# An antibody Fv against an MmcQ/YjbR family protein

The surface this antibody covers is built around a target loop rich in prolines, aromatic rings and hydrophobic side chains, with exposed arginines among them. To one side lie a tryptophan and several lysines, and to the other a hydrophobic patch on a helix. The target is an MmcQ/YjbR family DNA-binding protein from Chromobacteriaceae.

Target sequence: MPLPAALFDEMLDHARALPGAEFDVKWGGTRVVSIGGKMFLVCGEAGISYKVADDDFLALSGLPGVRPAPYLARARWVQVVSLEALAPDDIRRGIERSRQLVLSKLPKAQRQAWS

Starting heavy and light variable domains: VH: EVQLVQSGAEVKKPGASVKVSCKASGYGLDFIILYWVRQAPGQGLEWIGEIDDVEDTINFNEKFKSRATLTVDTSTSTAYLELSSLRSEDTAVYYCARDADLEYWGQGTLVTVSS VL: DIQMTQSPSSLSASVGDRVTITCKASQNIKIFLAWFQQKPGKAPKGLIYSASYLESGVPSRFSGSGSGTDFTLTISSLQPEDFATYYCQQSYSNSSTFGQGTKVEIK

Backbone model:
């Protein structure tokens, strides 16, 4: 069962409310949320993608309705394609963790501005 | 989505440099990983290096690190591979490719190095 | 660097055969392994990413398996268009490497 269309808007609204969030549309229609010019959420037709901790990648990508994110698996991104294993609140917490992971690699001045 | 169009064939003498271009049409090169790969006549694929706009890194195969330069001109959505100190064994088809996990490859650029 | 060793280097097979190609990594690369198909005079085409995930538009007769150091590409019923050279590639490390290739020929 594909993700409900309303879920994409809910997750985008959640991400955009986080400090320093920047919304953009890339690749001819894909909605992206970034911090410091680096994306932490990708909402495409196939699903919702976000970065995860290195230690969590294999476990999360192996869950029902979750896979290594196309284009981004090497960077430890997962894509949620159905709600079989992850509930909406799990995805919200995942997006928050994704932002923190991306933020941690930004220059110190930027990290302090949005911590 | 992204189409990758490479510059035309080149004939060079040993010791010269070559600069191969790879232009993304329709969309820019931000938020993607762009790989460079070559294939000598009758041989397998050899990875040269990458520009990773997701992790903000540039990485090289050690074999090429001292002679290869990877750049992007964001104003023209064009990536470049420059290879210096050419030798006859550098004769190959050079490819740019989007993302090791998914396949948009340029059409290839034949570089011939001969005396 | 992580060395990728494919077996066999070449094989002969008939249409309808089940074909298995293996790829061994010199160290643990988790699931960061892709498979490519290349026909003469053409750029490579992706088949499998992250060891077992089929690329869009790739026929279901192709499958990938493995993790860690040992990986397998399987073609369940070989078709005339599948005669090609196949490569594995690791993208675990910052210096990606390809296997040497496996040529699949008509018997």
């Amino acid at each position: 069962m594909p993700l409900p269309a309303a879920l994409f808007d809910e997750m985008l609204d959640h991400a955009r409310a986080l400090p320093g969030a920047e919304f953009d549309v890339k690749w001819g229609g894909t909605r992206v949320v970034s911090i410091g010019g680096k994306m932490f959420l990708v909402c495409g037709e196939a699903g919702i993608s976000y970065k995860v901790a290195d230690d969590d990648f294999l476990a999360l990508s192996g869950l029902p309705g979750v896979r290594p994110a196309p284009y981004l698996a090497r960077a430890r991104w997962v894509q949620v394609v159905s709600l079989e294993a992850l509930a909406p609140d799990d995805i919200r917490r995942g997006i928050e963790r994704s932002r923190q992971l991306v933020l941690s690699k930004l220059p110190k001045a930027q990290r302090q501005a949005w911590s | 989505e992204v189409q990758l169009v490479q510059s035309g064939a080149e004939v060079k003498k040993p010791g010269a440099s070559v600069k191969v271009s790879c232009k993304a049409s329709g969309y820019g090169l931000d938020f993607i990983i762009l790989y460079w790969v070559r294939q000598a006549p009758g041989q397998g694929l050899e990875w040269i290096g990458e520009i990773d706009d997701v992790e903000d890194t540039i990485n090289f195969n050690e074999k090429f690190k001292s002679r290869a330069t990877l750049t992007v001109d964001t104003s023209t959505s064009t990536a470049y591979l420059e290879l210096s100190s050419l030798r006859s064994e550098d004769t190959a088809v050079y490819y740019c490719a989007r993302d090791a996990d998914l396949e948009y490859w340029g059409q290839g650029t034949l570089v011939t190095v001969s005396s | 660097d992580i060395q990728m060793t494919q077996s066999p280097s070449s094989l002969s097979a008939s249409v309808g055969d089940r074909v298995t190609i293996t790829c061994k990594a010199s160290q643990n690369i988790k699931i960061f392994l892709a498979w490519f198909q290349q026909k003469p005079g053409k750029a490579p085409k992706g088949l499998i990413y992250s060891a077992s995930y089929l690329e869009s538009g790739v026929p279901s007769r192709f499958s990938g398996s493995g993790s860690g150091t040992d990986f397998t590409l399987t073609i369940s019923s070989l078709q005339p268009e599948d005669f090609a050279t196949y490569y594995c590639q690791q993208s675990y490390s910052n210096s990606s490497t390809f296997g040497q290739g496996t040529k699949v020929e008509i018997k």

All structures and outcomes here are computed, and none has been checked by experiment. Binder residues carry H: for the heavy chain or L: for the light chain, and target residues have no prefix. Numbering runs sequentially along each chain and follows no antibody scheme.

In the starting model, the heavy chain sets acidic side chains against K26, K38, K51, R74 and K105, and aromatic rings against W27. Its third loop, CDR-H3, rests on Y71. The light chain covers F57, L58 and the stretch around P68. Each mutant is made from the best design so far, the incumbent, and compared with it.

## L:K30R

Predicted affinity after L:K30R stands level with that of the incumbent. In CDR-L1, the lysine forms a salt bridge with D54 and lies against L58, close to the like charge of R76. Arginine keeps the bridge and adds a hydrogen bond to the D54 backbone, but gives up L58 and is still near R76. The trade appears even, and the lysine stays.

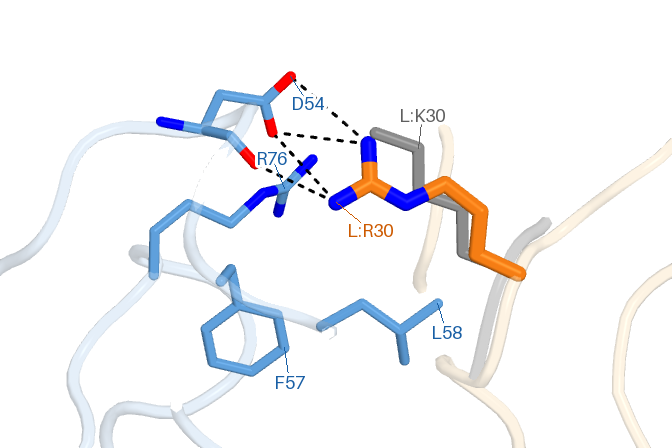
L:K30R near D54, F57, L58 and R76, with the old side chain in gray, the new one in orange and target residues in blue. The close-ups each come from a single predicted structure, whose polar contacts are dashed; the discussion ignores those that don't recur across predictions.

## L:Y49K/L:S91E/L:N94K

The L:Y49K/L:S91E/L:N94K mutant is built from the incumbent, and it is predicted to be the stronger binder. At framework position L:49, tyrosine lies on P68 and P70 and hydrogen-bonds to the P68 backbone, whereas lysine leans on Y71. In CDR-L3, L:E91 only grazes R74, losing the backbone hydrogen bond that serine made, and L:K94 has no lasting contact where asparagine brushed R74.

Elsewhere, H:I32 and L:E55 come against Y71, and L:I31 reaches P68. The gain may lie in this resettling, though no single swap can be credited. All three are carried forward.

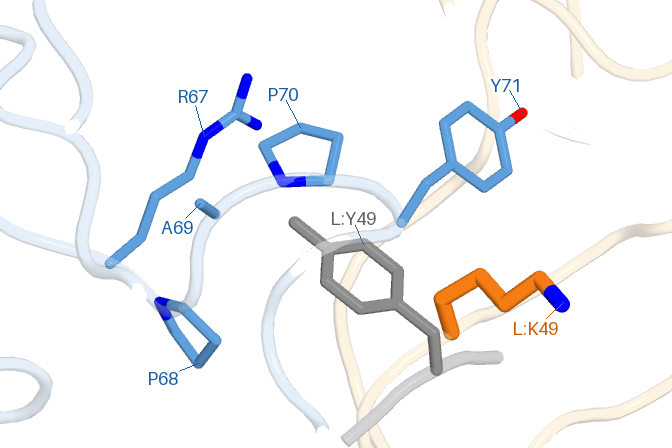
L:Y49K beside target residues R67, P68, A69, P70 and Y71.

## L:K49Y

L:K49Y is likely an improvement in predicted binding. The restored tyrosine leaves Y71, covers P68 and P70 again and recovers the backbone hydrogen bond. Aromatic rings stack well on proline, which probably makes tyrosine a better fit here than a flexible lysine. H:I33 also settles against R74, and H:D30 bonds to W27, while the new packing by L:I31 and L:E55 is lost.

This mutant becomes the incumbent. It differs from the start only by L:S91E/L:N94K, so that pair is beneficial in the model, although its own contacts do not show why.

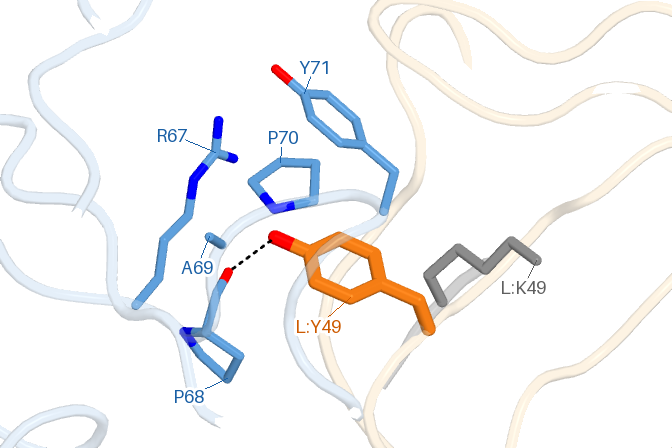
L:K49Y with the target stretch from R67 to Y71.

## H:Y27V/L:Y49E/L:E91K

The predicted affinity of H:Y27V/L:Y49E/L:E91K is far lower than the incumbent's. No reliable pose emerges, so only the old contacts can be read. The mutant removes the ring that covers W27 and G28 along with the ring that covers P68 and P70, and it puts a positive charge where L:E91 sat near R74. Any of these could contribute, and the set is discarded.

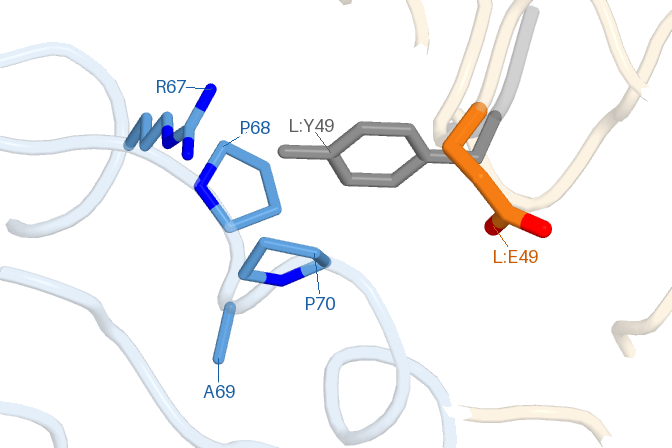
L:Y49E with target residues R67, P68, A69 and P70.

## H:D99E

With H:D99E in place, the modelled antibody engages the target better than the incumbent does. Both aspartate and glutamate lie against Y71, but after the swap H:E103, further along CDR-H3, joins in on that tyrosine. The hydrogen bond from H:D30 to W27 disappears. Since the charge is unchanged, the extra methylene plausibly lets the loop fit more closely around the ring. H:E99 is kept in the new incumbent.

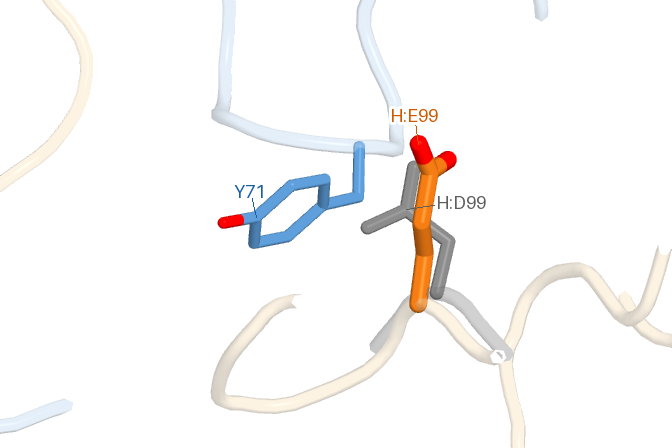
H:D99E next to target residue Y71.

## H:I33E/H:L102D/L:E91H

What H:I33E/H:L102D/L:E91H does, basically, is reduce predicted binding. Yet the contact changes look attractive: H:E33 turns isoleucine's packing on R74 into a salt bridge, and L:H91 both touches R74 and hydrogen-bonds to it. H:D102, like the leucine, hardly reaches Y71, and H:V54 slips off L72.

R74 already pairs with H:E50 and H:D52, so another acid may cost more in crowding and lost hydration than it returns. The three effects cannot be separated, and the incumbent stands.

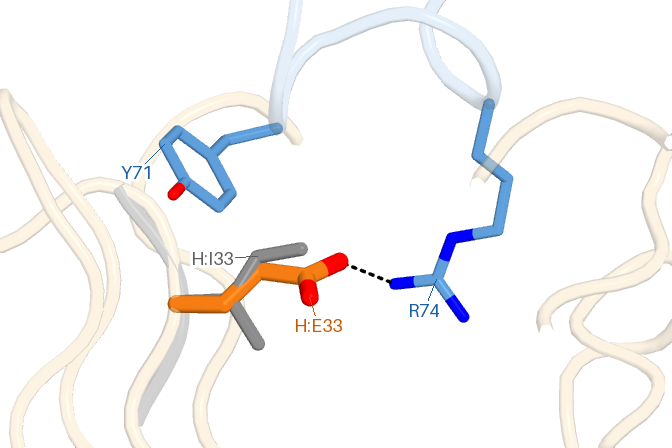
H:I33E with target residues Y71 and R74.

## H:E50R/H:D101V/L:E55V

Computed affinity after H:E50R/H:D101V/L:E55V falls far below that of the incumbent. In CDR-H2, the salt bridge from H:E50 to R74 gives way to an arginine pressed against an arginine. H:D101 lay on W27, but the valine meets P70, and L:V55 cannot make glutamate's hydrogen bond to Y71. H:I32 and H:E103 also leave Y71, though H:R98 arrives there, and H:A100 leaves W27.

Charge repulsion is a natural suspect, but the disturbance around both target rings could matter as much. None of the swaps is retained.

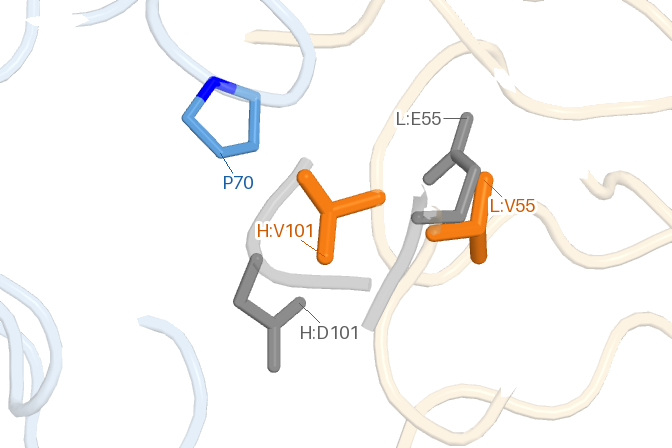
H:D101V and L:E55V with target residue P70, the old binder laid onto the new pose.

## L:S50A

Built from the incumbent, the L:S50A mutant is predicted to bind neither more strongly nor more weakly. Serine and alanine both sit against P68, which suggests that this CDR-L2 position has little use for the hydroxyl. Across the interface, H:D30 gains a salt bridge to K26 and a backbone hydrogen bond to W27 without evident benefit. The serine remains.

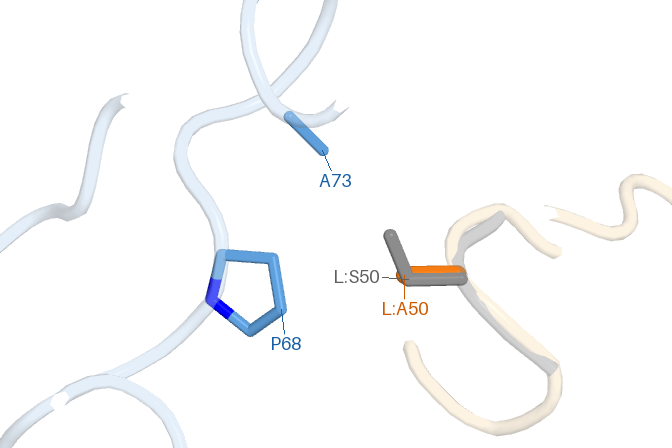
L:S50A near target residues P68 and A73.

## H:I32M

H:I32M is likely a setback for modelled affinity. The CDR-H1 isoleucine nestles among W27, Y71 and L72. Methionine keeps W27 and L72 but reaches M39 in place of Y71. New salt bridges from H:D30 to K26 and from H:D53 to K38 do not make up the difference. As both side chains are hydrophobic, shape is the probable cause, with the compact, branched one fitting better. Isoleucine is retained.

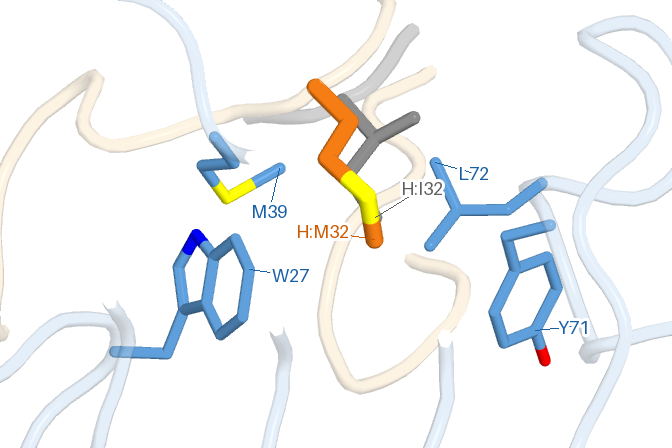
H:I32M among target residues W27, M39, Y71 and L72.

## H:E50D

The computed affinity of H:E50D seems to be about the same as the incumbent's. The shorter acid still forms the salt bridge with R74, and H:D30 again picks up its bonds to K26 and W27. Negative charge appears to count for more than reach at this position, a reading consistent with the poor showing of the mutant carrying H:R50. The incumbent keeps glutamate.

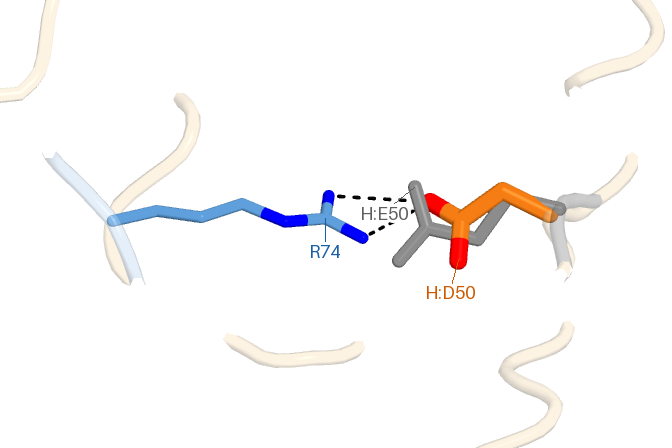
H:E50D facing target residue R74.

## H:E99Q

With H:E99Q in place, the target is predicted to be engaged about as well as by the incumbent. Glutamine rests on Y71 just as glutamate does. L:Y49 gains a hydrogen bond to R67, while H:E55 loses its bridge to K51. The neutral amide matches glutamate and the shorter aspartate trails it, so length is probably what position H:99 needs. The swap is not adopted.

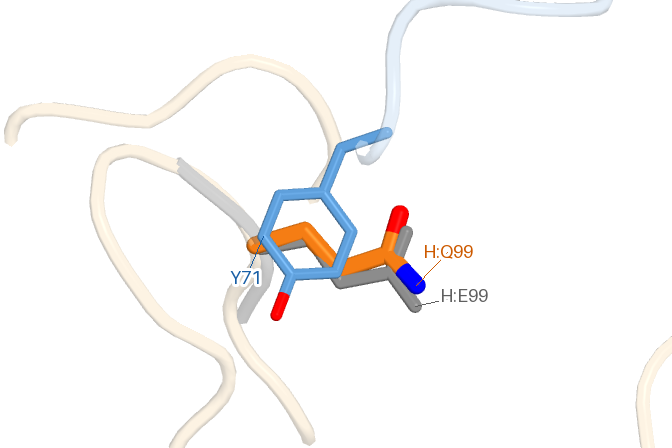
H:E99Q against target residue Y71.

## H:L102R

H:L102R essentially leaves predicted binding as it was. Leucine and arginine each make only glancing contact with Y71, and no other contacts change. A side chain this marginal to the interface can apparently vary a good deal in chemistry. The leucine stays.

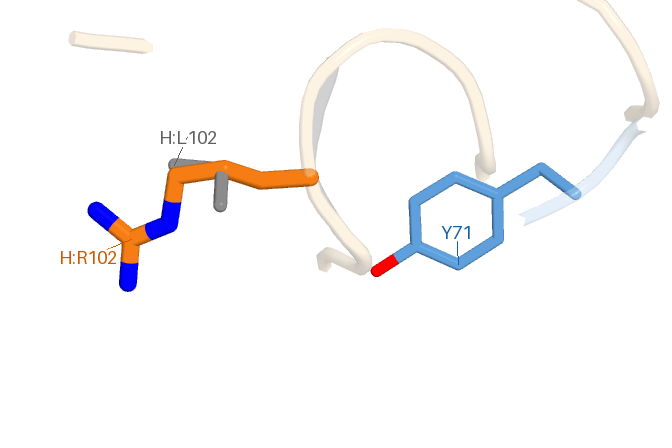
H:L102R in the vicinity of target residue Y71.

## H:V54M

Expected affinity after H:V54M is level with that of the incumbent. The CDR-H2 valine touches L72, and methionine extends that contact to M39 and W77. H:D30 bonds to K26 and W27, but H:I32 loses Y71 and H:E55 loses K51, so gains and losses may cancel. That H:I32 can leave Y71 here without net cost also cautions against blaming that contact alone for the H:I32M result. Valine is kept.

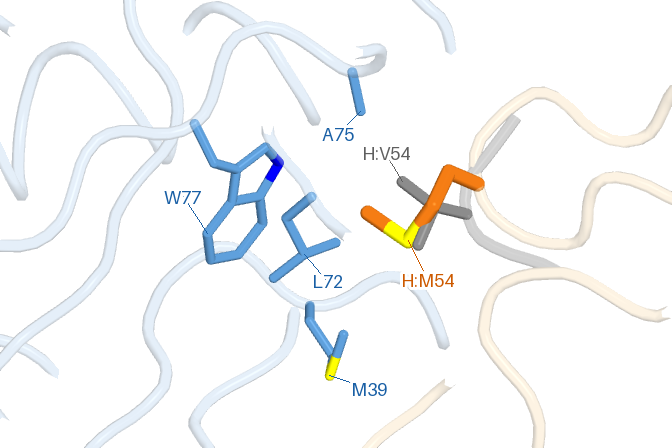
H:V54M with target residues M39, L72, A75 and W77.

## H:I33L

The H:I33L mutant, made from the incumbent, comes out as neither the stronger nor the weaker binder in the prediction. Leucine lies along R74 as isoleucine does, so either seems an adequate nonpolar neighbor for the arginine. H:V54 comes away from L72 with no apparent penalty, which makes that same loss an unconvincing explanation for the mutant carrying H:E33. The incumbent is unchanged.

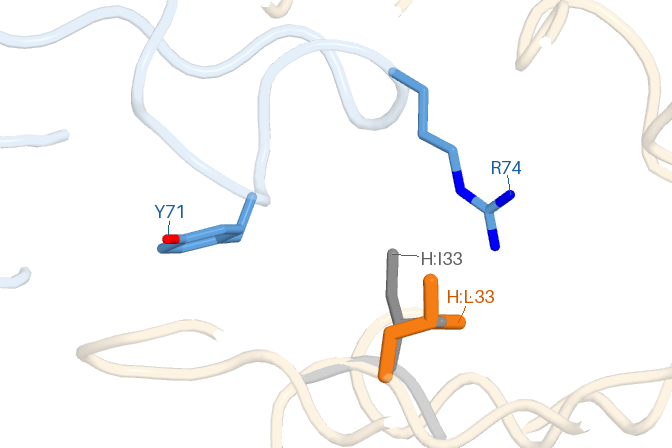
H:I33L beside target residues Y71 and R74.

## H:D30V/H:R98I/H:A100L

H:D30V/H:R98I/H:A100L is likely a large setback for computed binding. H:V30 and H:L100 still touch W27, as their predecessors do, while H:I98 loses arginine's slight contact with it. H:D101 comes off the tryptophan, and H:D56 gains packing against K38.

These modest changes do not explain so large a drop. The bulkier leucine might crowd W27, or replacing H:R98 at the base of CDR-H3 might alter the loop's shape. The swaps are dropped.

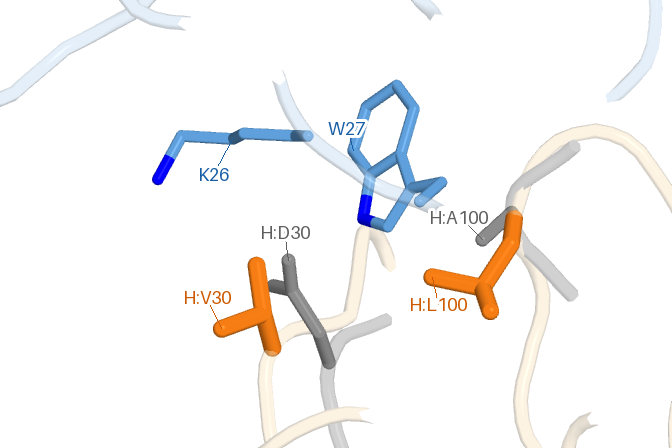
H:D30V and H:A100L near target residues K26 and W27.

## H:D52E/H:V54S/H:D101N

Compared with the incumbent, H:D52E/H:V54S/H:D101N appears to have a much lower predicted affinity. H:D52 forms a salt bridge with R74, but the longer glutamate lies against A75 instead. H:S54 meets K51 where valine met L72, and H:N101 stays on W27 and adds a hydrogen bond to T30.

H:I32 loses both W27 and Y71, and H:D53 loses its backbone hydrogen bond to K38, although H:D30 gains bonds to K26 and W27. The pattern suggests that the heavy chain has shifted from its seat, through which swap is uncertain. The incumbent is retained.

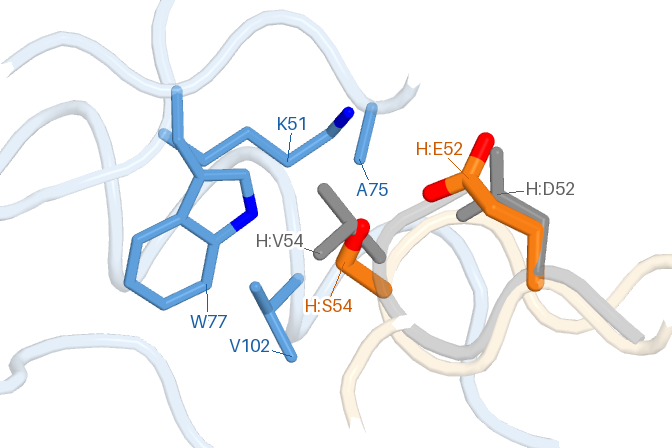
H:V54S and H:D52E with target residues K51, A75, W77 and V102, the old binder laid onto the new pose.

## The resulting design

The best design overall is the incumbent established by H:D99E, which differs from the start by H:D99E/L:S91E/L:N94K. It is predicted to bind far better than the starting antibody, and its interface is modelled with confidence.

Final heavy and light variable domains: VH: EVQLVQSGAEVKKPGASVKVSCKASGYGLDFIILYWVRQAPGQGLEWIGEIDDVEDTINFNEKFKSRATLTVDTSTSTAYLELSSLRSEDTAVYYCAREADLEYWGQGTLVTVSS VL: DIQMTQSPSSLSASVGDRVTITCKASQNIKIFLAWFQQKPGKAPKGLIYSASYLESGVPSRFSGSGSGTDFTLTISSLQPEDFATYYCQQEYSKSSTFGQGTKVEIK

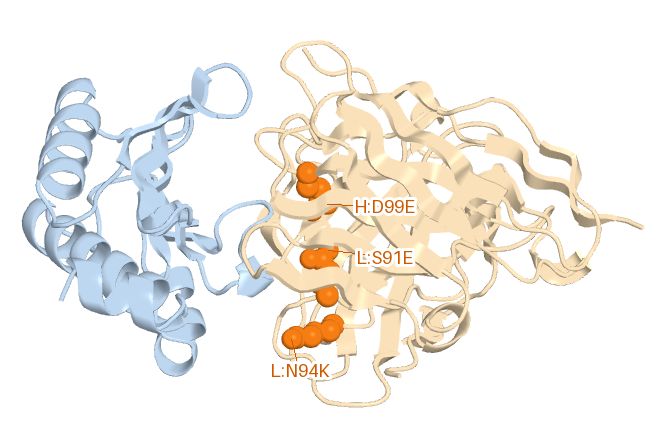
The whole final complex, with the target in pale blue, the binder in pale orange and the side chains that differ from the start as orange spheres.

## What this target wants from a binder

The predictions favor close-fitting cover for the target's exposed rings. The clearest preferences are tyrosine at L:49 over P68 and P70, isoleucine at H:32 among W27, Y71 and L72, and a side chain of glutamate or glutamine length at H:99 against Y71. In the final model, H:Y27, H:A100 and H:D101 also cover W27, H:E103 and L:E55 hydrogen-bond to Y71, and L:I31 and L:F32 cover F57.

The basic residues are met by acids from CDR-H2: H:E50 and H:D52 at R74, H:E55 at K51 and K105, and H:D56 at K38. Either acid serves at H:50, with isoleucine or leucine at H:33 alongside R74. L:E91 and L:K94 are favored as a pair, for reasons the contacts leave open. Positions L:30, L:50, H:54 and H:102 each accept an alternative without predicted gain or loss.

The predictions argue against lysine at L:49, methionine at H:32 and aspartate at H:99. More tentatively, because these swaps come only in groups, they discourage positive charge or an additional acid beside R74, lengthening H:D52, and replacing several residues around W27 with aliphatic ones at once. An extra salt bridge is a poor guide by itself, since the one from H:D30 to K26 appears in both level and weaker predictions.